Scientist: What surface does this nanobody cover on its target, a DUF2922 family protein from Bacillota?

The target is: MKVLELKFDTEIGKIVTISISDPKPNLTPDQIKTAMTAIIDSDVFHKEGYKFTAINQARIVARDVTEFDLMS

The starting nanobody is: QVQLQESGGGLVQAGGSLRLSCTTSGFISEFMLLSWFRQAPGEEREFVGAIIIAFDFPDYADSVKGRFTISRDNAKNTFYLQMNSLKTEDTAVYYCAALKRIDDSGNPDPFEKYWGQGTQVTVSS

Predicted structure:
Amino acid sequence: MKVLELKFDTEIGKIVTISISDPKPNLTPDQIKTAMTAIIDSDVFHKEGYKFTAINQARIVARDVTEFDLMS
Amino acid sequence: QVQLQESGGGLVQAGGSLRLSCTTSGFISEFMLLSWFRQAPGEEREFVGAIIIAFDFPDYADSVKGRFTISRDNAKNTFYLQMNSLKTEDTAVYYCAALKRIDDSGNPDPFEKYWGQGTQVTVSS
């Protein structure tokens, strides 16, 4: 299905991603920016021990799968 | 000014369950983040978990993942920490916290952080 990827810069230059499965369908860029800014300001999301310093990117990644029935 | 009040702490046997509540004086839907922390004697305050309101997305510390669940009841302005399969290592004072956007039209979305007073959870062997 769809995954919302939130990418953050960190103090050491590594980019860290928070991935959210099946995001709400009507998220606006402003809502996403506001939430990412809140995540940074909270200083509670230290993924792999790194403090987030800035928004890097946000994107939705969608995967389509077609399976063929080979068991009949 | 937002006020947070924890309840539901107490003494429980290892392997047991407890549900903590955090009641807010503001509307739950107006917060950006709702979170739980804990502090054992002689230790630093430790992140337990949070829910990102805009995405309805919870995240947990590795030490509690699969055992603890954050939920909320917007009508009661309350969010919860359901703690299952409790261990003696979970003994701590548990704090709820919230991050709220300060209304300031035309400005970047500044935030203010609020803390509860804490509730003791003691897990006996």
């Amino acid at each position: 299905m769809k995954v919302l990827e939130l990418k953050f810069d960190t103090e050491i230059g590594k980019i860290v991603t928070i991935s959210i499965s099946d995001p709400k369908p009507n998220l606006t860029p402003d809502q996403i920016k506001t939430a990412m800014t809140a995540i940074i300001d909270s200083d509670v999301f230290h993924k792999e021990g790194y403090k987030f310093t800035a928004i890097n990117q946000a994107r939705i990644v969608a995967r389509d799968v077609t399976e063929f029935d080979l068991m009949s | 000014q937002v006020q947070l009040q924890e309840s539901g702490g107490g003494l429980v046997q290892a392997g047991g369950s407890l549900r903590l509540s955090c009641t807010t004086s503001g509307f739950i839907s107006e917060f950006m983040l709702l979170s739980w922390f804990r502090q054992a004697p002689g230790e630093e305050r430790e992140f337990v978990g949070a829910i990102i309101i805009a995405f309805d997305f919870p995240d947990y510390a590795d030490s509690v993942k699969g055992r603890f669940t954050i939920s909320r009841d917007n009508a009661k302005n309350t969010f919860y920490l359901q703690m299952n399969s409790l261990k003696t290592e979970d003994t701590a004072v548990y704090y709820c916290a919230a991050l709220k956007r300060i209304d300031d039209s035309g400005n970047p979305d500044p935030f203010e952080k609020y803390w509860g007073q804490g509730t003791q959870v003691t897990v006996s062997s």

Colleague: It covers a helix and the hydrophobic strand and loop residues beside it. With each chain numbered sequentially, binder F55 in CDR2 sits among target L4, L6, I20, L27, I32 and A35. CDR3 lies along the helix, and framework residues F37 and F47 cover target V44. Every structure and effect we discuss comes from a computed prediction of the interface, not a measurement.

Scientist: What does L to V at position 99 do in CDR3?

Colleague: Predicted affinity holds about level, so the start remains the incumbent, our best design so far. The shorter valine only grazes target A38 and S42, suggesting that leucine's packing there is dispensable.

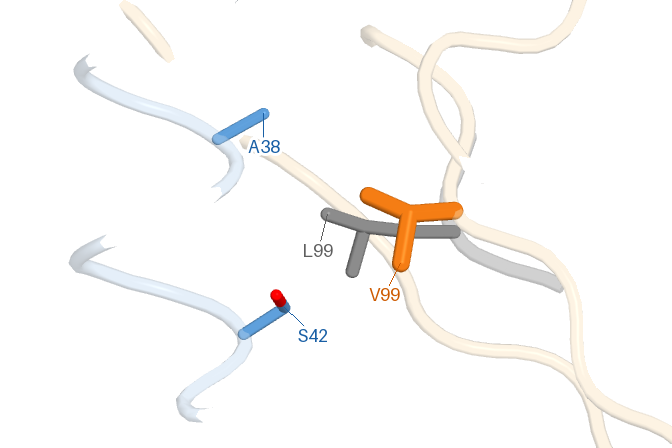
L to V at binder position 99, with the old side chain gray, the new one orange, and target A38 and S42 blue. These views use one predicted model apiece and draw its polar contacts as dashes; the text follows the consensus of the predictions, so the two can differ.

Scientist: And A to G at position 54, L to F at 99, D to Q at 109 and F to Y at 111?

Colleague: That candidate underperforms in silico. It has no reliable placement, so the cause is unclear, though larger side chains at 99 and 111 might crowd the helix around target A38.

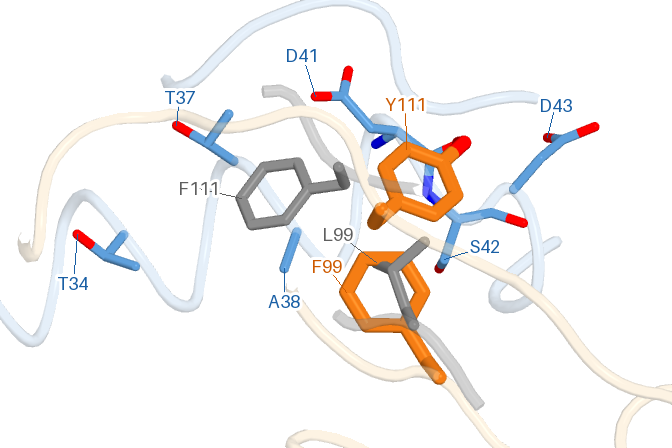
F to Y at 111 and L to F at 99, near target T37, A38, D41 and S42.

Scientist: What about F to W at position 55, L to N at 99, D to L at 109 and K to T at 113?

Colleague: Predicted affinity falls. Binder F55's hydrophobic packing and K113's hydrogen bond to the target S42 backbone are both at stake, but the modelled complex is too uncertain to show what replaces them.

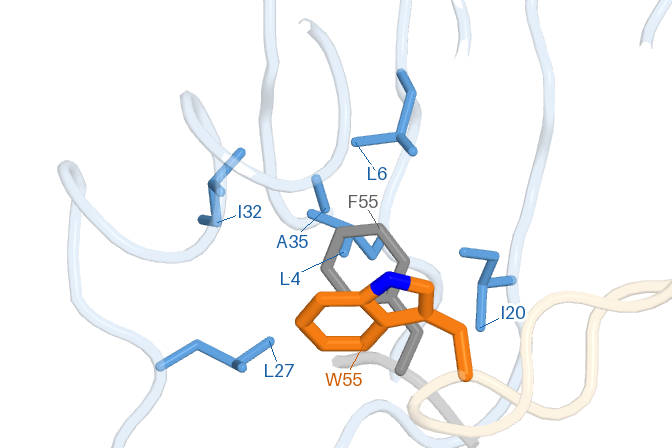
F to W at 55, among target L4, L6, I20, L27, I32 and A35.

Scientist: Within CDR2, how about A to Y at position 54 with F to M at 55?

Colleague: The calculation disfavors the pair and gives no dependable geometry. Tyrosine may be too bulky where alanine skims target K24, L27 and A35, but methionine could also be responsible.

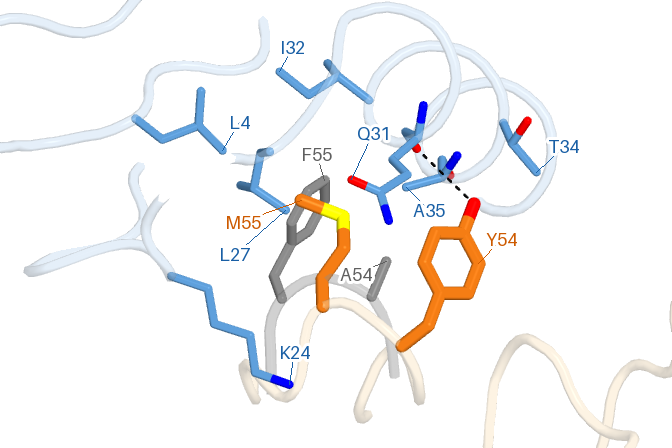
F to M at 55 and A to Y at 54, near target K24, L27, Q31 and A35.

Scientist: And M to A at position 32, in CDR1?

Colleague: Predicted affinity rises, making this the incumbent. Methionine rests against target T34 and A38, which alanine hardly reaches, but binder R101 gains a salt bridge to target D30. Removing bulk may let CDR3 settle against the helix.

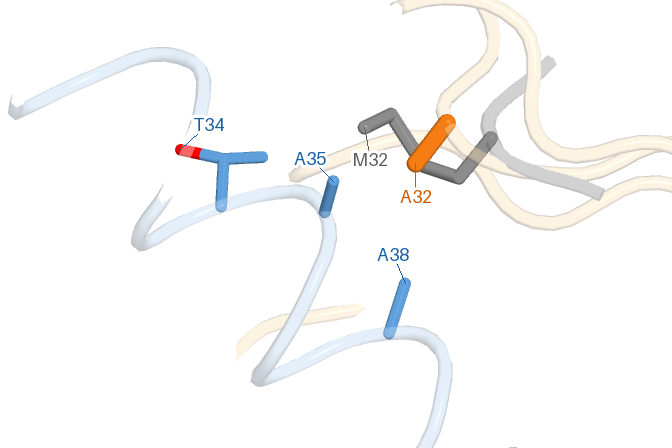
M to A at 32, beside target T34, A35 and A38.

Scientist: What follows from F to Y at position 55 and R to P at 101?

Colleague: Predicted affinity falls sharply, with no trustworthy arrangement to inspect. Proline cannot reproduce arginine's bonds to target D30 and T34, and tyrosine's hydroxyl may suit the hydrophobic patch poorly.

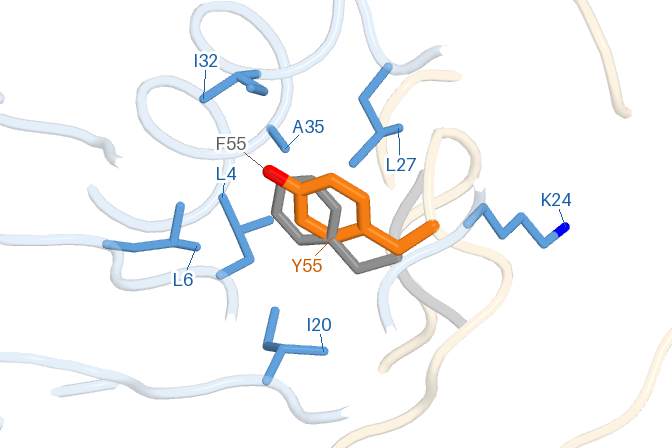
F to Y at 55, among target L4, L6, I20 and L27.

Scientist: Take A to N at position 32, I to W at 53, F to V at 55 and F to Y at 57.

Colleague: That is computed to be strongly unfavorable. Valine probably covers less of the patch around target I20 than binder F55 does, but the new contacts are unresolved.

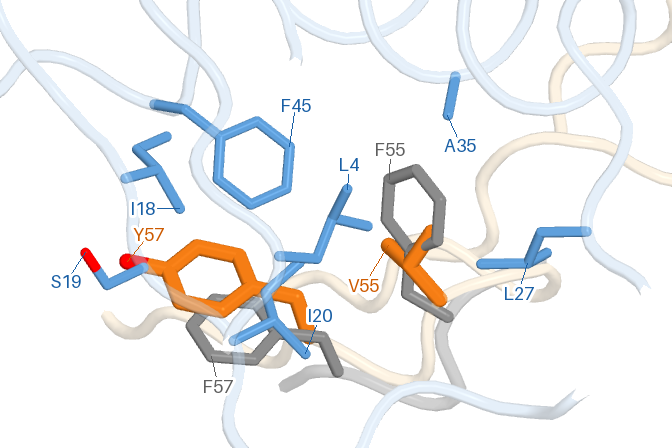
F to V at 55 and F to Y at 57, near target I18, I20, L27 and F45.

Scientist: And F to Y at position 57 with F to S at 111?

Colleague: It underperforms heavily in silico and cannot be placed with confidence. Small, polar serine plausibly forfeits the ring's packing on target T34, T37, A38 and D41, though that change isn't isolated.

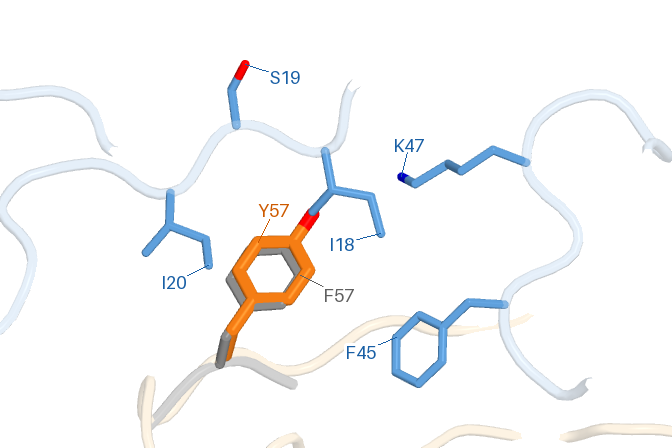
F to Y at 57, beside target I18, I20 and F45.

Scientist: How about A to V at position 54 and D to P at 109?

Colleague: The calculation favors both together, and they carry forward. Valine packs against target Q31, which alanine only brushes. Proline meets target T37, whereas aspartate has no steady partner, and binder N107 gains a hydrogen bond to target K33. Both changes may fill space along the helix.

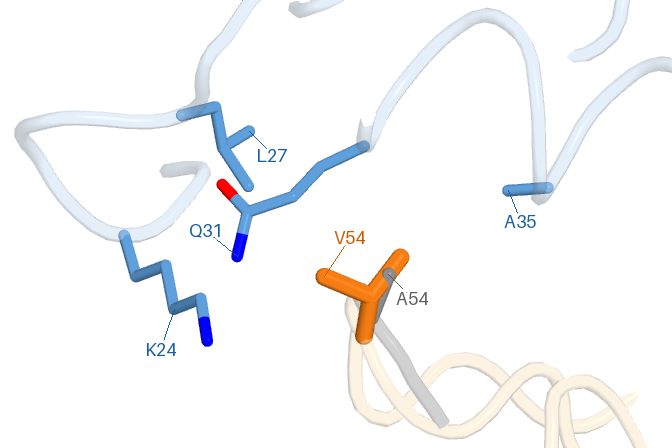
A to V at 54, near target K24, L27, Q31 and A35.

Scientist: What of F to N at position 57, D to E at 59, L to Y at 99 and N to Q at 107?

Colleague: Predicted affinity falls. Glutamate preserves a salt bridge to target K47, and tyrosine adds a hydrogen bond to the target D41 backbone. However, binder positions 57, 107 and 109 lose target I18, K33 and T37 respectively, which may outweigh the gains.

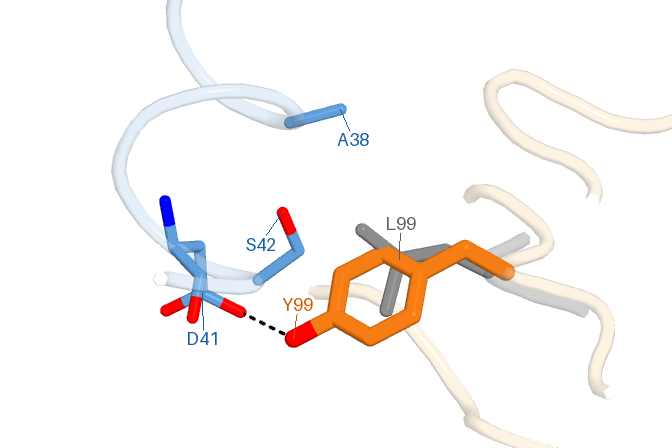
L to Y at 99, beside target A38, D41 and S42.

Scientist: And F to I at position 55, F to M at 57, D to F at 59 and L to K at 99?

Colleague: The calculation strongly disfavors them. The nanobody shifts, its L33 and I52 leave target F45, and the salt bridges to target K47 and D30 disappear. New packing along the helix apparently cannot compensate.

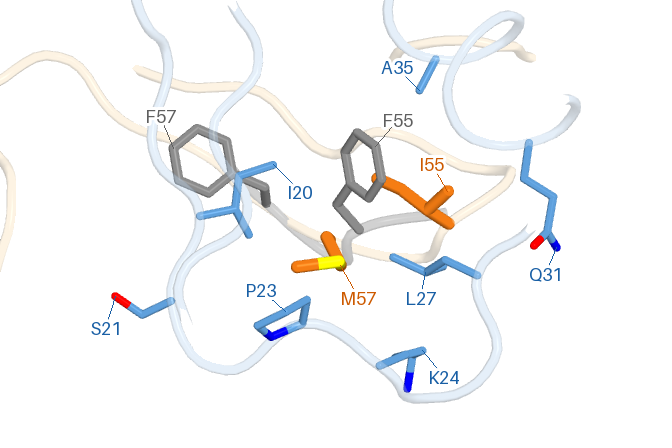
F to I at 55 and F to M at 57, near target I20, P23, L27 and Q31.

Scientist: Consider L to I at position 33, F to L at 55 and L to F at 99.

Colleague: Predicted affinity falls steeply. Binder L55 misses target L4, L6 and I32, while F99 trades target A38 for V44. Polar bonds to target D30, K33 and T34 also vanish, perhaps because the new ring displaces CDR3.

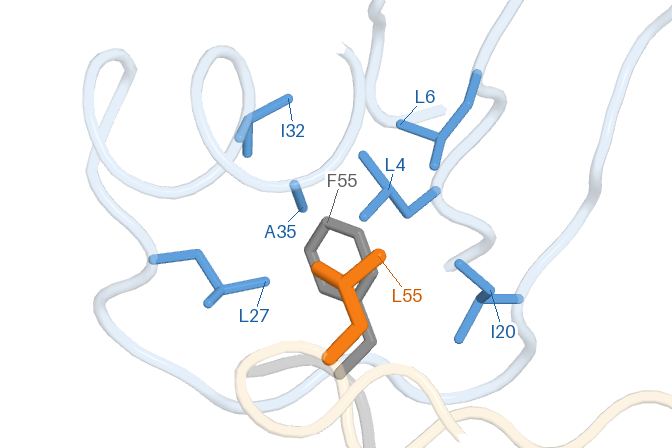
F to L at 55, among target L4, L6, I20, L27, I32 and A35.

Scientist: What about L to I at position 33, I to V at 52 and P to R at 108?

Colleague: This candidate outperforms the incumbent in silico and replaces it. Binder I33 keeps target F45 and adds A38 and I39, while binder V52 retains target I39 and F45. Arginine merely grazes target K33. Broader hydrophobic packing may explain the gain, though no change is isolated.

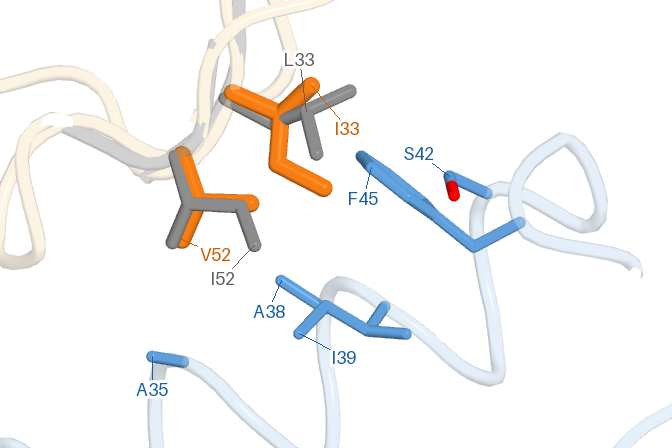
L to I at 33 and I to V at 52, near target A38, I39 and F45.

Scientist: On that background, what do F to L at position 55 and L to F at 99 do?

Colleague: They are computed to be unfavorable. Leucine again covers less of the hydrophobic patch, phenylalanine loses target A38, and binder R101's salt bridge to target D30 breaks.

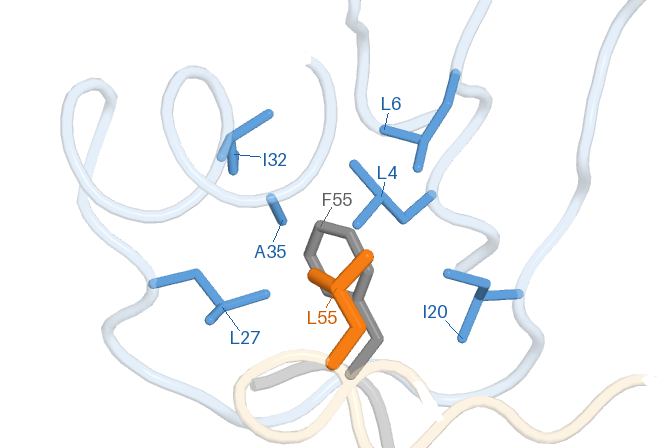
F to L at 55, beside target I20, L27 and A35.

Scientist: And F to L at position 55, F to Y at 57, N to G at 107 and P to T at 110?

Colleague: Predicted affinity rises, giving a new incumbent. Leucine packs only on target I20 and A35, but tyrosine keeps target I18 and I20 and adds F45. Glycine gives up a hydrogen bond to target K33, which binder P109 now leans on, and threonine has no stable contact. Leucine's earlier setbacks may therefore reflect its companions, particularly binder F99.

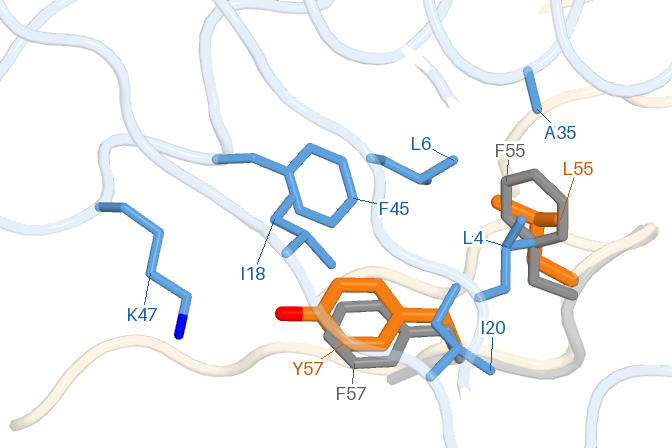
F to L at 55 and F to Y at 57, near target I18, I20, A35 and F45.

Scientist: How does K to R at position 113 fare?

Colleague: It is computed to be roughly neutral, so lysine stays. Arginine hydrogen-bonds to the target S42 backbone, which the incumbent's lysine no longer holds, without evident benefit.

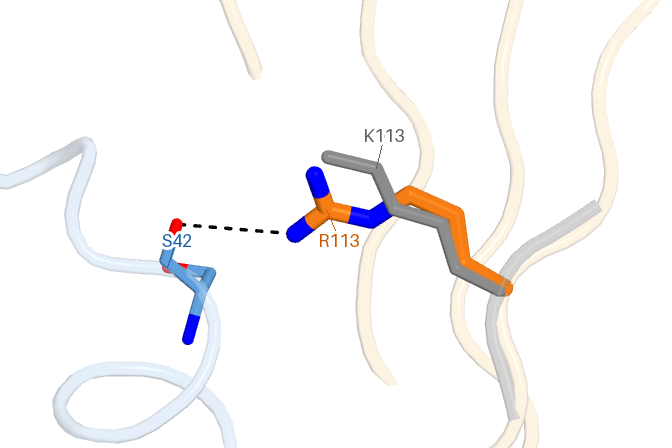
K to R at 113, beside target S42.

Scientist: And V to P at position 54?

Colleague: It underperforms in silico. Packing on target Q31 gives way to a backbone hydrogen bond with target K24, which also gains a salt bridge from binder D56. Meanwhile, binder F37 loses target V44. The lost packing may matter more than the polar gains.

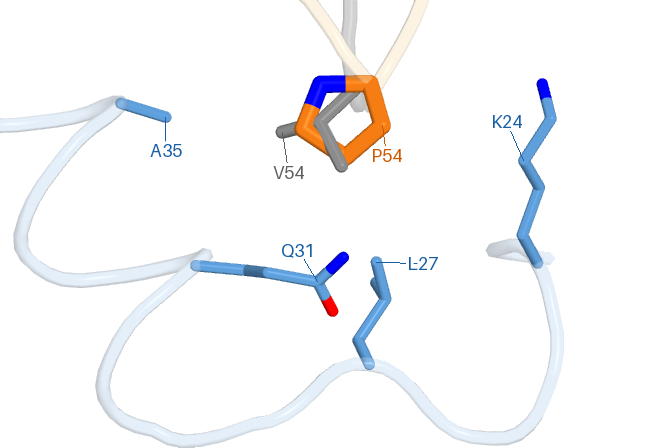
V to P at 54, near target K24, L27, Q31 and A35.

Scientist: Which design comes out best overall?

Colleague: The incumbent, whose predicted affinity is far above the start's. It carries A32, I33, V52, V54, L55, Y57, G107, R108, P109 and T110.

Its sequence is: QVQLQESGGGLVQAGGSLRLSCTTSGFISEFAILSWFRQAPGEEREFVGAIVIVLDYPDYADSVKGRFTISRDNAKNTFYLQMNSLKTEDTAVYYCAALKRIDDSGGRPTFEKYWGQGTQVTVSS

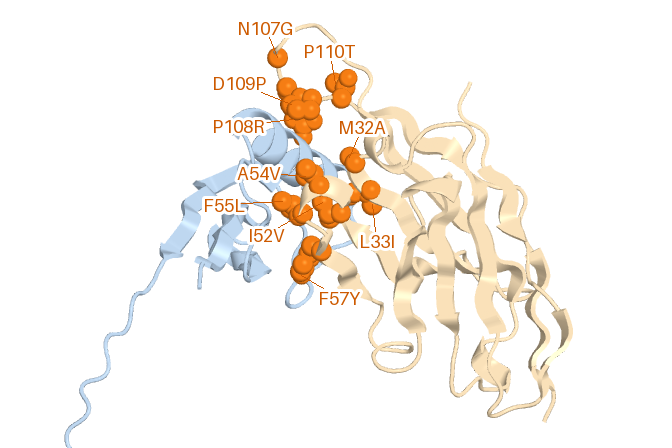
The final complex, with the target pale blue, the binder pale orange, and side chains that differ from the start as orange spheres.

Scientist: So what does this target want from a binder?

Colleague: The predictions favor broad hydrophobic coverage. Binder I33, A50, V52 and Y57 gather around target F45, binder L55 and Y57 cover target I20, and the framework phenylalanines hold target V44. Along the helix, they favor a small side chain at binder position 32, compact V54 and P109, and aromatic F111. Positive charges complement the helix's acids, with binder R101 pairing with target D30 and, in the final complex, binder R108 with target D41.

They disfavor proline at binder position 54. Aromatic or polar replacements at 99, proline at 101 and serine at 111 also look risky, although these appear only alongside other changes. An added hydrogen bond alone doesn't guarantee higher predicted affinity, especially when it costs packing.